# Editing a minibinder against the L-cystine importer subunit TcyC

The target is the bacterial L-cystine import ATP-binding protein TcyC: MTVIENIMEGQVTVLKRSKEEAREKGLKLLQKVGLLEKKDQYPCELSGGQQQRVAIARAMAMEPEVLLFDEPTSALDPELAAEVLKVMKDLSKEGMTMVVVTHKMSFARDAAHKVVFMENGSIVEVGTPDQVFENTGNERLKKFLSIIDD

The starting design is a 91-residue minibinder: ERARRIYVPYLGPDGRITEVAGRREDDVLFIDFERNGEPREIRIDPDGDVVVRRFPRDPRSRDYERFVRRLRRRPRRRVRLREGSIVALLR

Co-folded model of the target and the binder:
């Protein structure tokens, strides 16, 4: 299936939209993630960053109340990661709530509204990026930040 | 009032999308997902409180009982989580 067909699939099969409506919404989402010109390509022809942005558009087409990301840029080099993170920031500003599991401190510092620091599956610290990264009183987090500083 | 199921897409590092279980009870969002084979739950308050914990699937386990009791507790720290906010989880 082409890029646009991948974005249309769930709209047609699950939301029961017409193909015409699903395509129209899909094209708008591709524009939003900066990939309208790739609509007729196949996913295997895309870079990893472009594939991730198609995945975001495909998820958005289902009009979710929240998106859950797990290490969305861990397999991407810095330039491609920055493109994906910009799309995520833009969608958040448009009202999309996102939960992002990442170890990229720079992303959490720059993009997150709330940060939950976890160690061994347990919550260690919760707060704004400033509270967690700049003003934490938590010794476990301070040690973690000094080791992992990216 | 009444809980309703919501669609929660899970976007992994490989670009694959799966669905995780989610529900809204009034203005509180509950999201179940799996990480490294372990079930977890995210609870997001209208006040912006976020709780992430392991969620054992056996309803007779002590961990399940503790999890249910903790669902009713608010975290001590509060950060307002507005519509469209990004909530980052760090390892």
């Amino acid at each position: 299936m082409t890029v646009i067909e991948n974005i249309m699939e769930g709209q047609v099969t699950v939301l029961k939209r017409s193909k015409e409506e699903a395509r129209e919404k899909g094209l708008k989402l591709l524009q939003k993630v900066g990939l309208l010109e790739k609509k007729d390509q196949y996913p295997c022809e895309l870079s990893g960053g472009q594939q991730q942005r198609v995945a975001i558009a495909r998820a958005m087409a289902m009009e979710p109340e929240v998106l859950l990301f797990d290490e969305p840029t861990s397999a991407l080099d810095p330039e491609l990661a920055a493109e994906v993170l910009k799309v995520m920031k833009d969608l958040s500003k448009e009202g999309m709530t996102m939960v992002v599991v990442t170890h990229k401190m720079s992303f959490a510092r720059d993009a997150a509204h709330k940060v939950v620091f976890m160690e061994n599956g347990s919550i260690v610290e919760v707060g704004t990026p400033d509270q967690v990264f700049e003003n934490t009183g938590n010794e476990r987090l301070k040690k973690f930040l000094s080791i992992i500083d990216d | 009032e009444r809980a309703r199921r919501i669609y929660v897409p899970y976007l992994g590092p490989d670009g694959r999308i799966t669905e995780v279980a989610g529900r809204r009870e009034d203005d509180v969002l509950f999201i179940d997902f799996e990480r490294n084979g372990e079930p977890r739950e995210i609870r997001i308050d209208p006040d912006g409180d976020v709780v992430v914990r392991r969620f054992p699937r056996d309803p007779r386990s002590r961990d399940y009982e503790r999890f249910v009791r903790r669902l009713r507790r608010r975290p001590r720290r509060r950060v307002r989580l507005r519509e469209g906010s990004i909530v980052a989880l760090l390892r």

The site combines hydrophobic target strands with a neighboring helix. Binder P9 and L11 form backbone hydrogen bonds along the target strand carrying L68 and D70, while binder L11 and I17 rest against the helix around A55 and A59. Binder arginines form salt bridges with target E65 and D70, and binder V50 and V52 meet target V116 and M118.

All structures and outcomes here are computed predictions, untested by experiment. Each mutant is made from the best design so far, the baseline, and compared with it.

## R35H and E83K

Here's the deal with this mutant: it is predicted to bind about as well as the baseline. Binder R35 gives up its salt bridge with target D70, and the shorter histidine only grazes target V101. In a binder loop, K83 meets target G95, where E83 had no steady partner. The changes may offset each other, or both may matter little. Neither is kept.

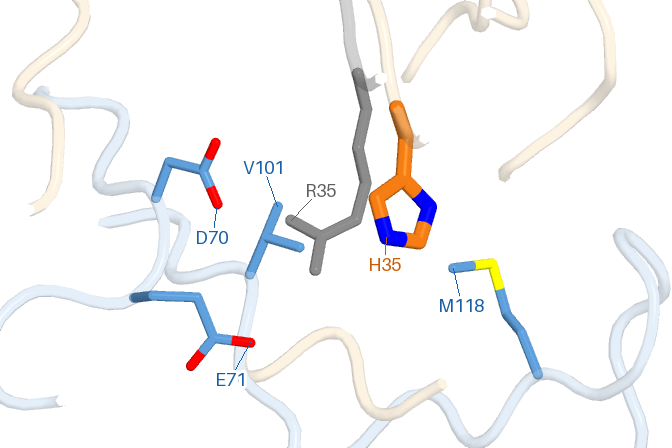
R35H near target D70, E71, V101 and M118, with the old side chain gray, the new one orange and target residues blue. In every panel, a dashed line is a polar contact in that particular model; only those that persist from model to model count as bonds in the text.

## S85Y and V87L

The predicted outcome of S85Y with V87L is an improvement in binding. Both sit in the binder's last strand, where S85 had no steady contact and V87 only brushed the target. Y85 now lies against target V101 and M118, and L87 against V99. Their backbones hydrogen-bond with target M118 and V116, respectively. Larger side chains plausibly reach this hydrophobic surface and help the strands pair. Both edits enter the baseline.

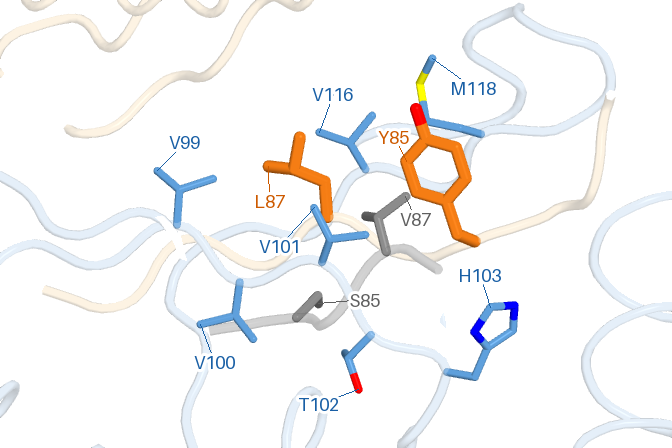
S85Y and V87L near target V99, V101, V116 and M118, with the old binder laid onto the new pose.

## P13S and R91Q

When P13S and R91Q are introduced, predicted binding declines. Binder P13 skimmed the target around D70, and serine adds a backbone hydrogen bond there. At the binder's tip, Q91 loses arginine's contacts with target S92 and H113, while binder Y85 loses its side-chain contact with target M118. A floppier loop or a looser tip could be responsible. The baseline stays.

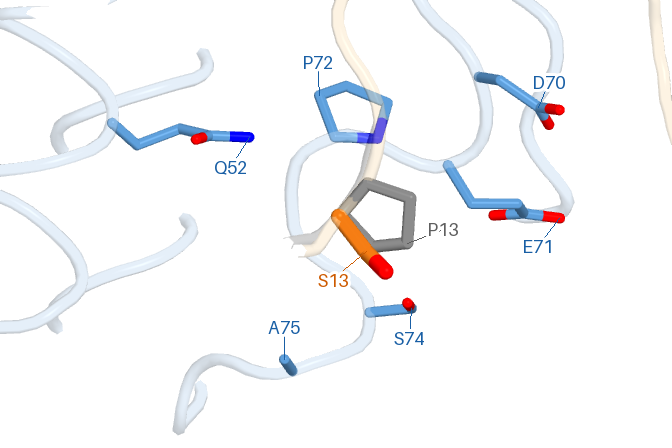
P13S beside target Q52, D70, E71, P72, S74 and A75.

## L11W and D49R

Looking at L11W with D49R, the computed binding verdict is strongly unfavorable. Binder L11 nestled among target A55, I56, A59 and F69, and binder D49 formed a salt bridge with target K114. The mutant cannot be placed reliably, so its contacts are unknown. Tryptophan may be too bulky for the pocket, and arginine would face a like charge. Both edits are dropped.

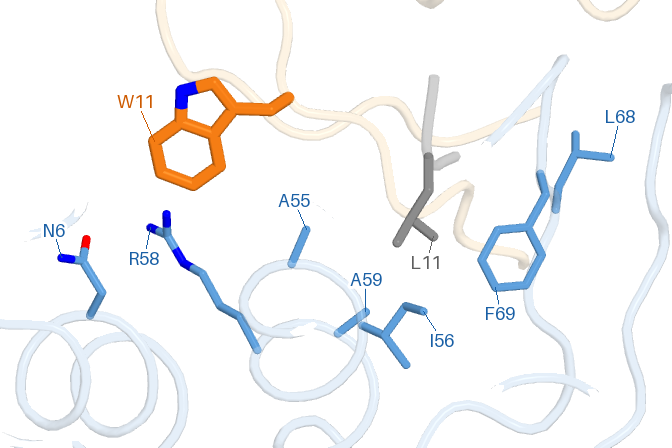
L11W near target A55, I56, A59 and F69, with the mutant laid onto the earlier design's pose.

## I86V and R91Q

In this mutant, the binder's modelled hold on the target is essentially unchanged. Binder V86 keeps the backbone bond to target T102 and the contact with M105, but trades target F133 and F144 for V115. Binder Q91 only skims target S92 and H113, which arginine engaged. Tolerance of R91Q here hints that P13S contributed to the earlier decline, though neither is tested alone. The baseline stands.

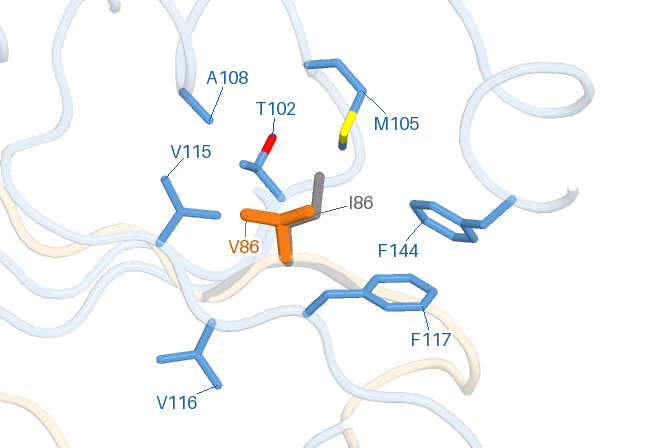
I86V among target T102, M105, V115, F117 and F144.

## Y85F and L87H

For this mutant, we'd expect binding to be far weaker than the baseline's. The binder shifts: positions 85 and 87 abandon their backbone bonds with target M118 and V116, and both pair with target M98 instead. Binder L87 had covered target V99, so a polar histidine may suit that spot poorly, although losing the tyrosine hydroxyl could also matter. Neither edit is kept.

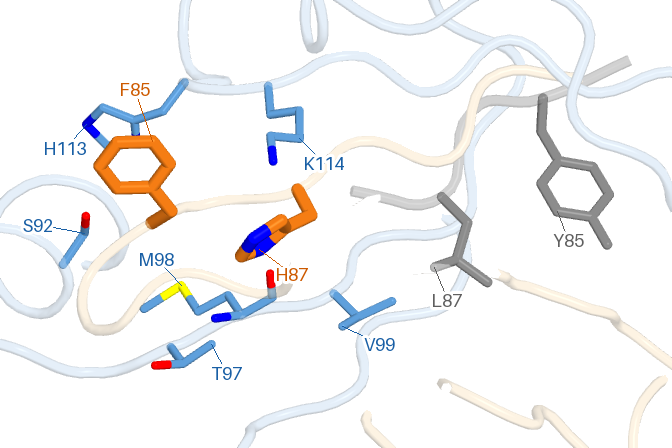
Y85F and L87H near target M98, V99, H113 and K114, with the old binder laid onto the new pose.

## P13N and R24Y

Here's the deal with P13N and R24Y: predicted binding is worse. Binder N13 hydrogen-bonds to target S74 and touches A75, where proline made only light contact. However, binder Y24 cannot replace the salt bridge from R24 to target E65. The pose moves, and binder Y85 leaves target V101. Lost charge pairing or lost loop rigidity may outweigh the new bond, and both edits are discarded.

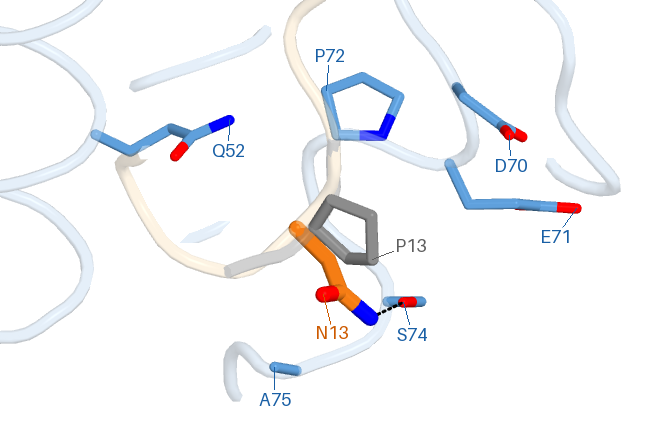
P13N beside target D70, E71, S74 and A75.

## I17L and I86F

The computed outcome of I17L with I86F is a gain in binding. Binder F86 retains isoleucine's contacts with target T102, M105, F133 and F144, and adds H103, V115, F117, L141 and I148. Binder L17 stays against target R58 and A59 but loses A55. An aromatic ring filling a phenylalanine-rich pocket is an appealing explanation, though the two edits cannot be separated. Both are carried forward.

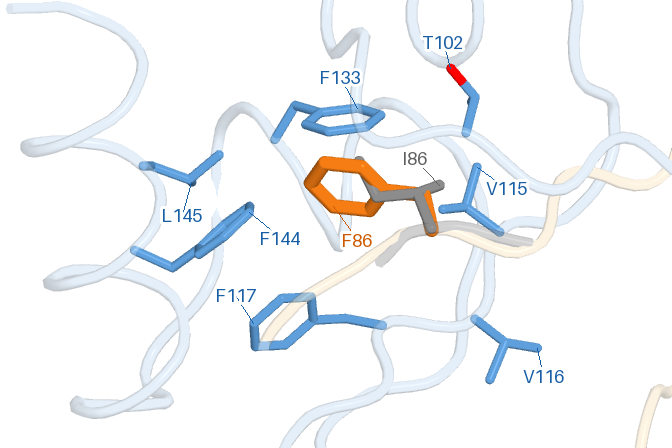
I86F among target V115, F117, F133, F144 and L145.

## F86T and L90P

When F86T and L90P go into the baseline, modelled binding declines. The binder shifts, and its small, polar T86 leaves the aromatic pocket for target A108. Binder L90 sat among target M98, F107, A111 and A112, whereas P90 lands by F117, M118 and F144. Proline lacks a backbone NH, which may disrupt the pairing L90 had with target M98. The edits are dropped.

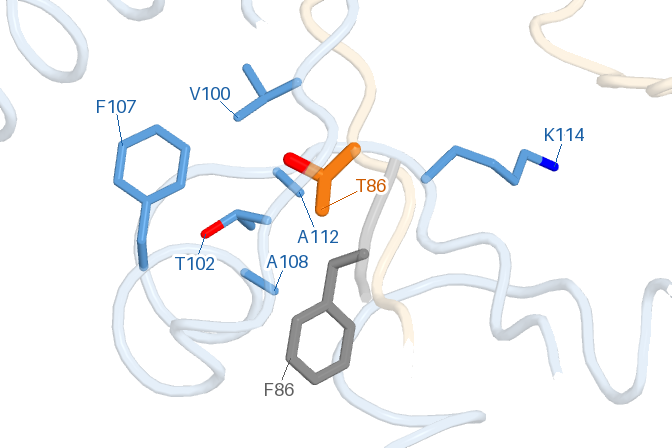
F86T near target V100, T102, A108 and K114, with the old binder laid onto the new pose.

## Y7M and L90W

Looking at Y7M with L90W, the predicted verdict is a steep loss of binding. No trustworthy arrangement of the complex emerges. In the baseline, binder Y7 leans on target M62 from a loop, and binder L90 occupies the hollow by target M98 and A111. Tryptophan may overfill that hollow, but removing the ring at position 7 could contribute too. The baseline stays.

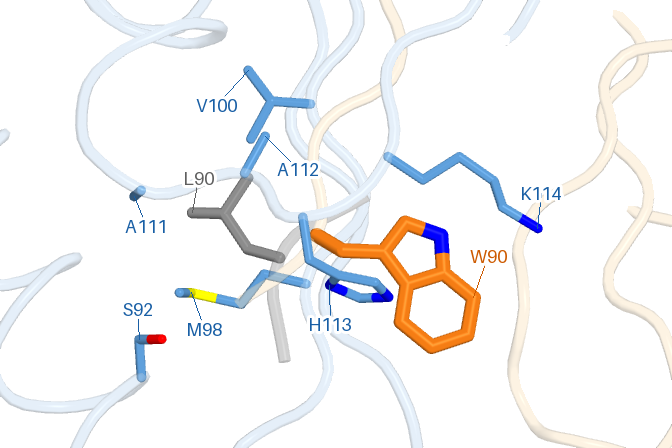
L90W near target S92, M98, V100, A111 and A112.

## L89V and R91A

In this mutant, the binder's predicted hold is weaker. Binder V89 preserves the backbone bonds to target H113 and K114 but loses leucine's side-chain contact with K114. Binder A91 makes only glancing contact where arginine engaged target S92 and T97. Binder L87 also loses target V99, so shortening these side chains may loosen the strand. Neither edit is retained.

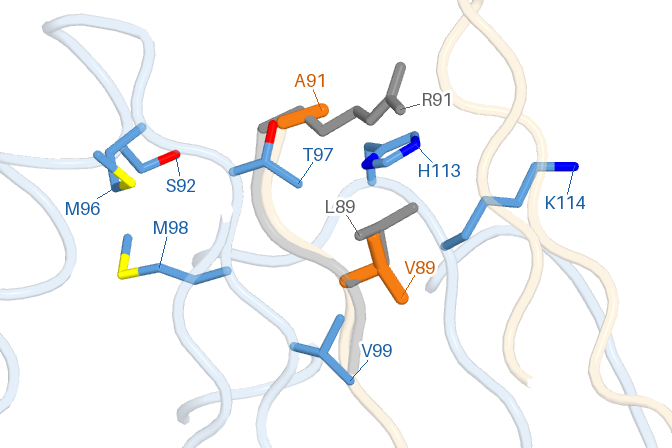
L89V and R91A near target S92, T97, H113 and K114.

## L17I and R91G

For L17I with R91G, we'd expect much weaker binding than the baseline's. Restoring binder I17 recovers the contact with target A55. Binder G91 loses target T97 but makes backbone hydrogen bonds to S92 and H113, and binder L87 again loses target V99. These contacts don't explain so large a drop, though flexible glycine might fray the strand's end. Both edits are discarded.

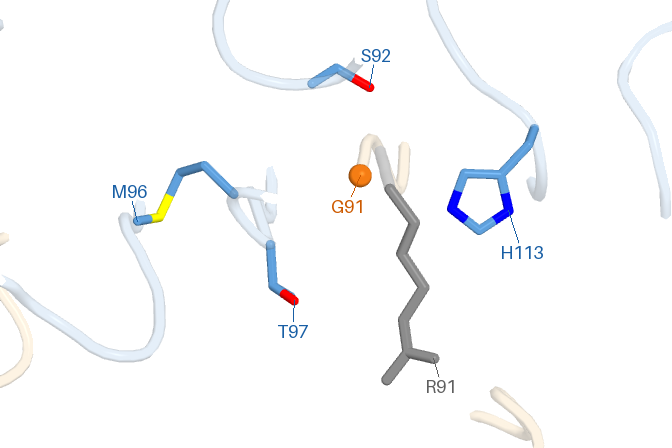
R91G beside target S92, M96, T97 and H113.

## R40Y and F55I

Here's the deal with R40Y and F55I: the mutant is predicted to bind better. Binder R40 touched target G121, whereas tyrosine reaches from the same strand position to target M118 and I123, hydrophobic partners that plausibly suit a ring. Binder loop position 55 has no steady target contact before or after, though an indirect effect is possible. Both edits join the baseline.

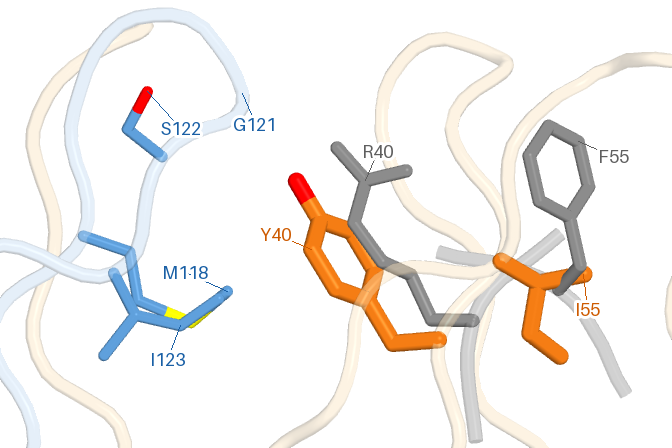
R40Y and F55I shown with target M118, G121, S122 and I123.

## L81K and Y85L

The modelled outcome of L81K with Y85L is improved binding. Binder L85 keeps both backbone and side-chain contact with target M118, exchanging V101 for H103, so a ring seems unnecessary here. Binder loop residue 81 goes from brushing target D70 to brushing N120, and nearby binder E83 gains a hydrogen bond to N120. Lysine may suit this lightly engaged loop better than leucine. Both edits are kept.

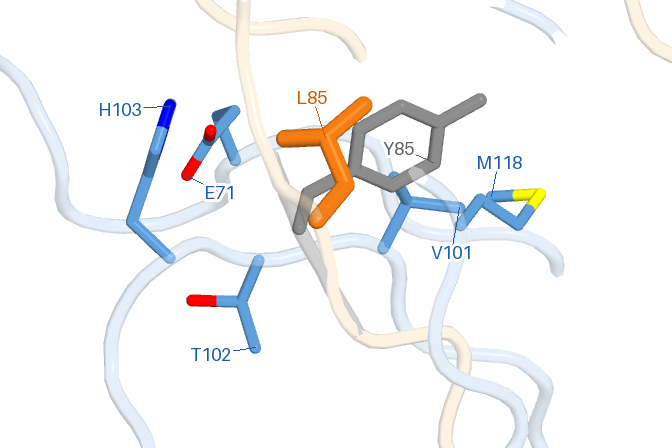
Y85L near target E71, V101, T102, H103 and M118.

## L11D and L90K

When L11D and L90K are introduced, predicted binding falls sharply, and the binder has no dependable placement. Binder L11 sat against target A55, I56 and F69, and binder L90 against target M98, F107 and A111. Burying a charge in either hydrophobic pocket is probably costly, since it must shed its surrounding water. Neither edit is kept.

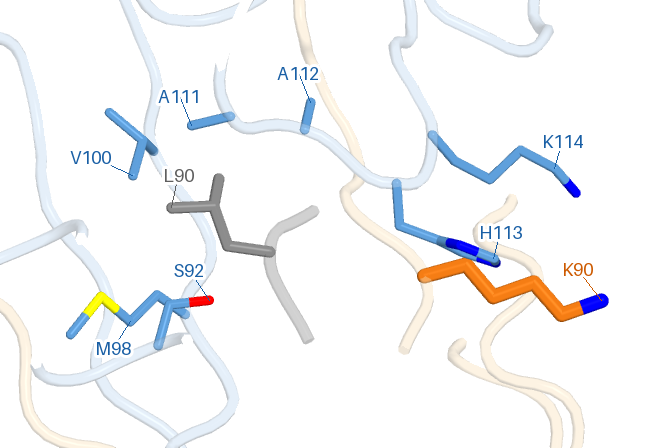
L90K near target M98, V100, A111 and A112, with the mutant laid onto the earlier design's pose.

## The final design

The best design overall is the L81K and Y85L mutant: ERARRIYVPYLGPDGRLTEVAGRREDDVLFIDFERNGEPYEIRIDPDGDVVVRRIPRDPRSRDYERFVRRLRRRPRRRVRKREGLFLALLR

It differs from the start by I17L, R40Y, F55I, L81K, S85L, I86F and V87L. It is predicted to bind far better, with a confidently modelled interface.

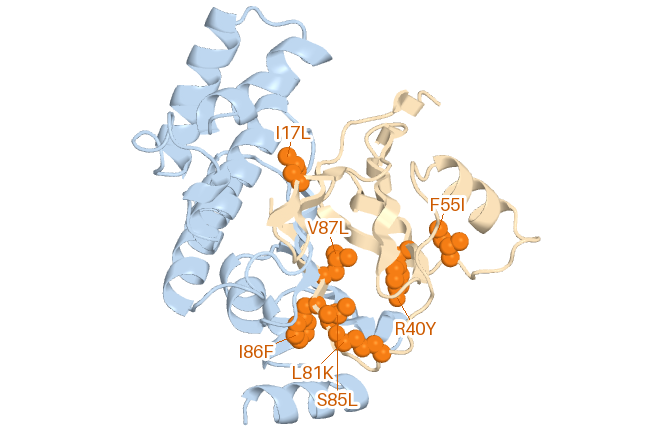
The whole final complex, with the target pale blue, the binder pale orange and side chains that differ from the start as orange spheres.

## What TcyC wants from a binder

The predictions favor backbone strand pairing supported by well-fitted hydrophobic side chains. Binder P9 and L11 pair along target L68 to D70, while binder residues 85 to 90 pair with target M98 to T102 on one side and H113 to M118 on the other.

The favored binder residues are leucine at 11, 85, 87, 89 and 90, and phenylalanine at 86 for the target's aromatic pocket. Around them, binder R4 and R24 complement target E65, and binder D49 complements target K114.

Because the edits come in pairs, the warnings are inferences. The predictions argue against tryptophan or charge at binder positions 11 and 90, polar residues at 86 and 87, proline within the last strand, replacing P13, and trimming residue 91 to alanine or glycine.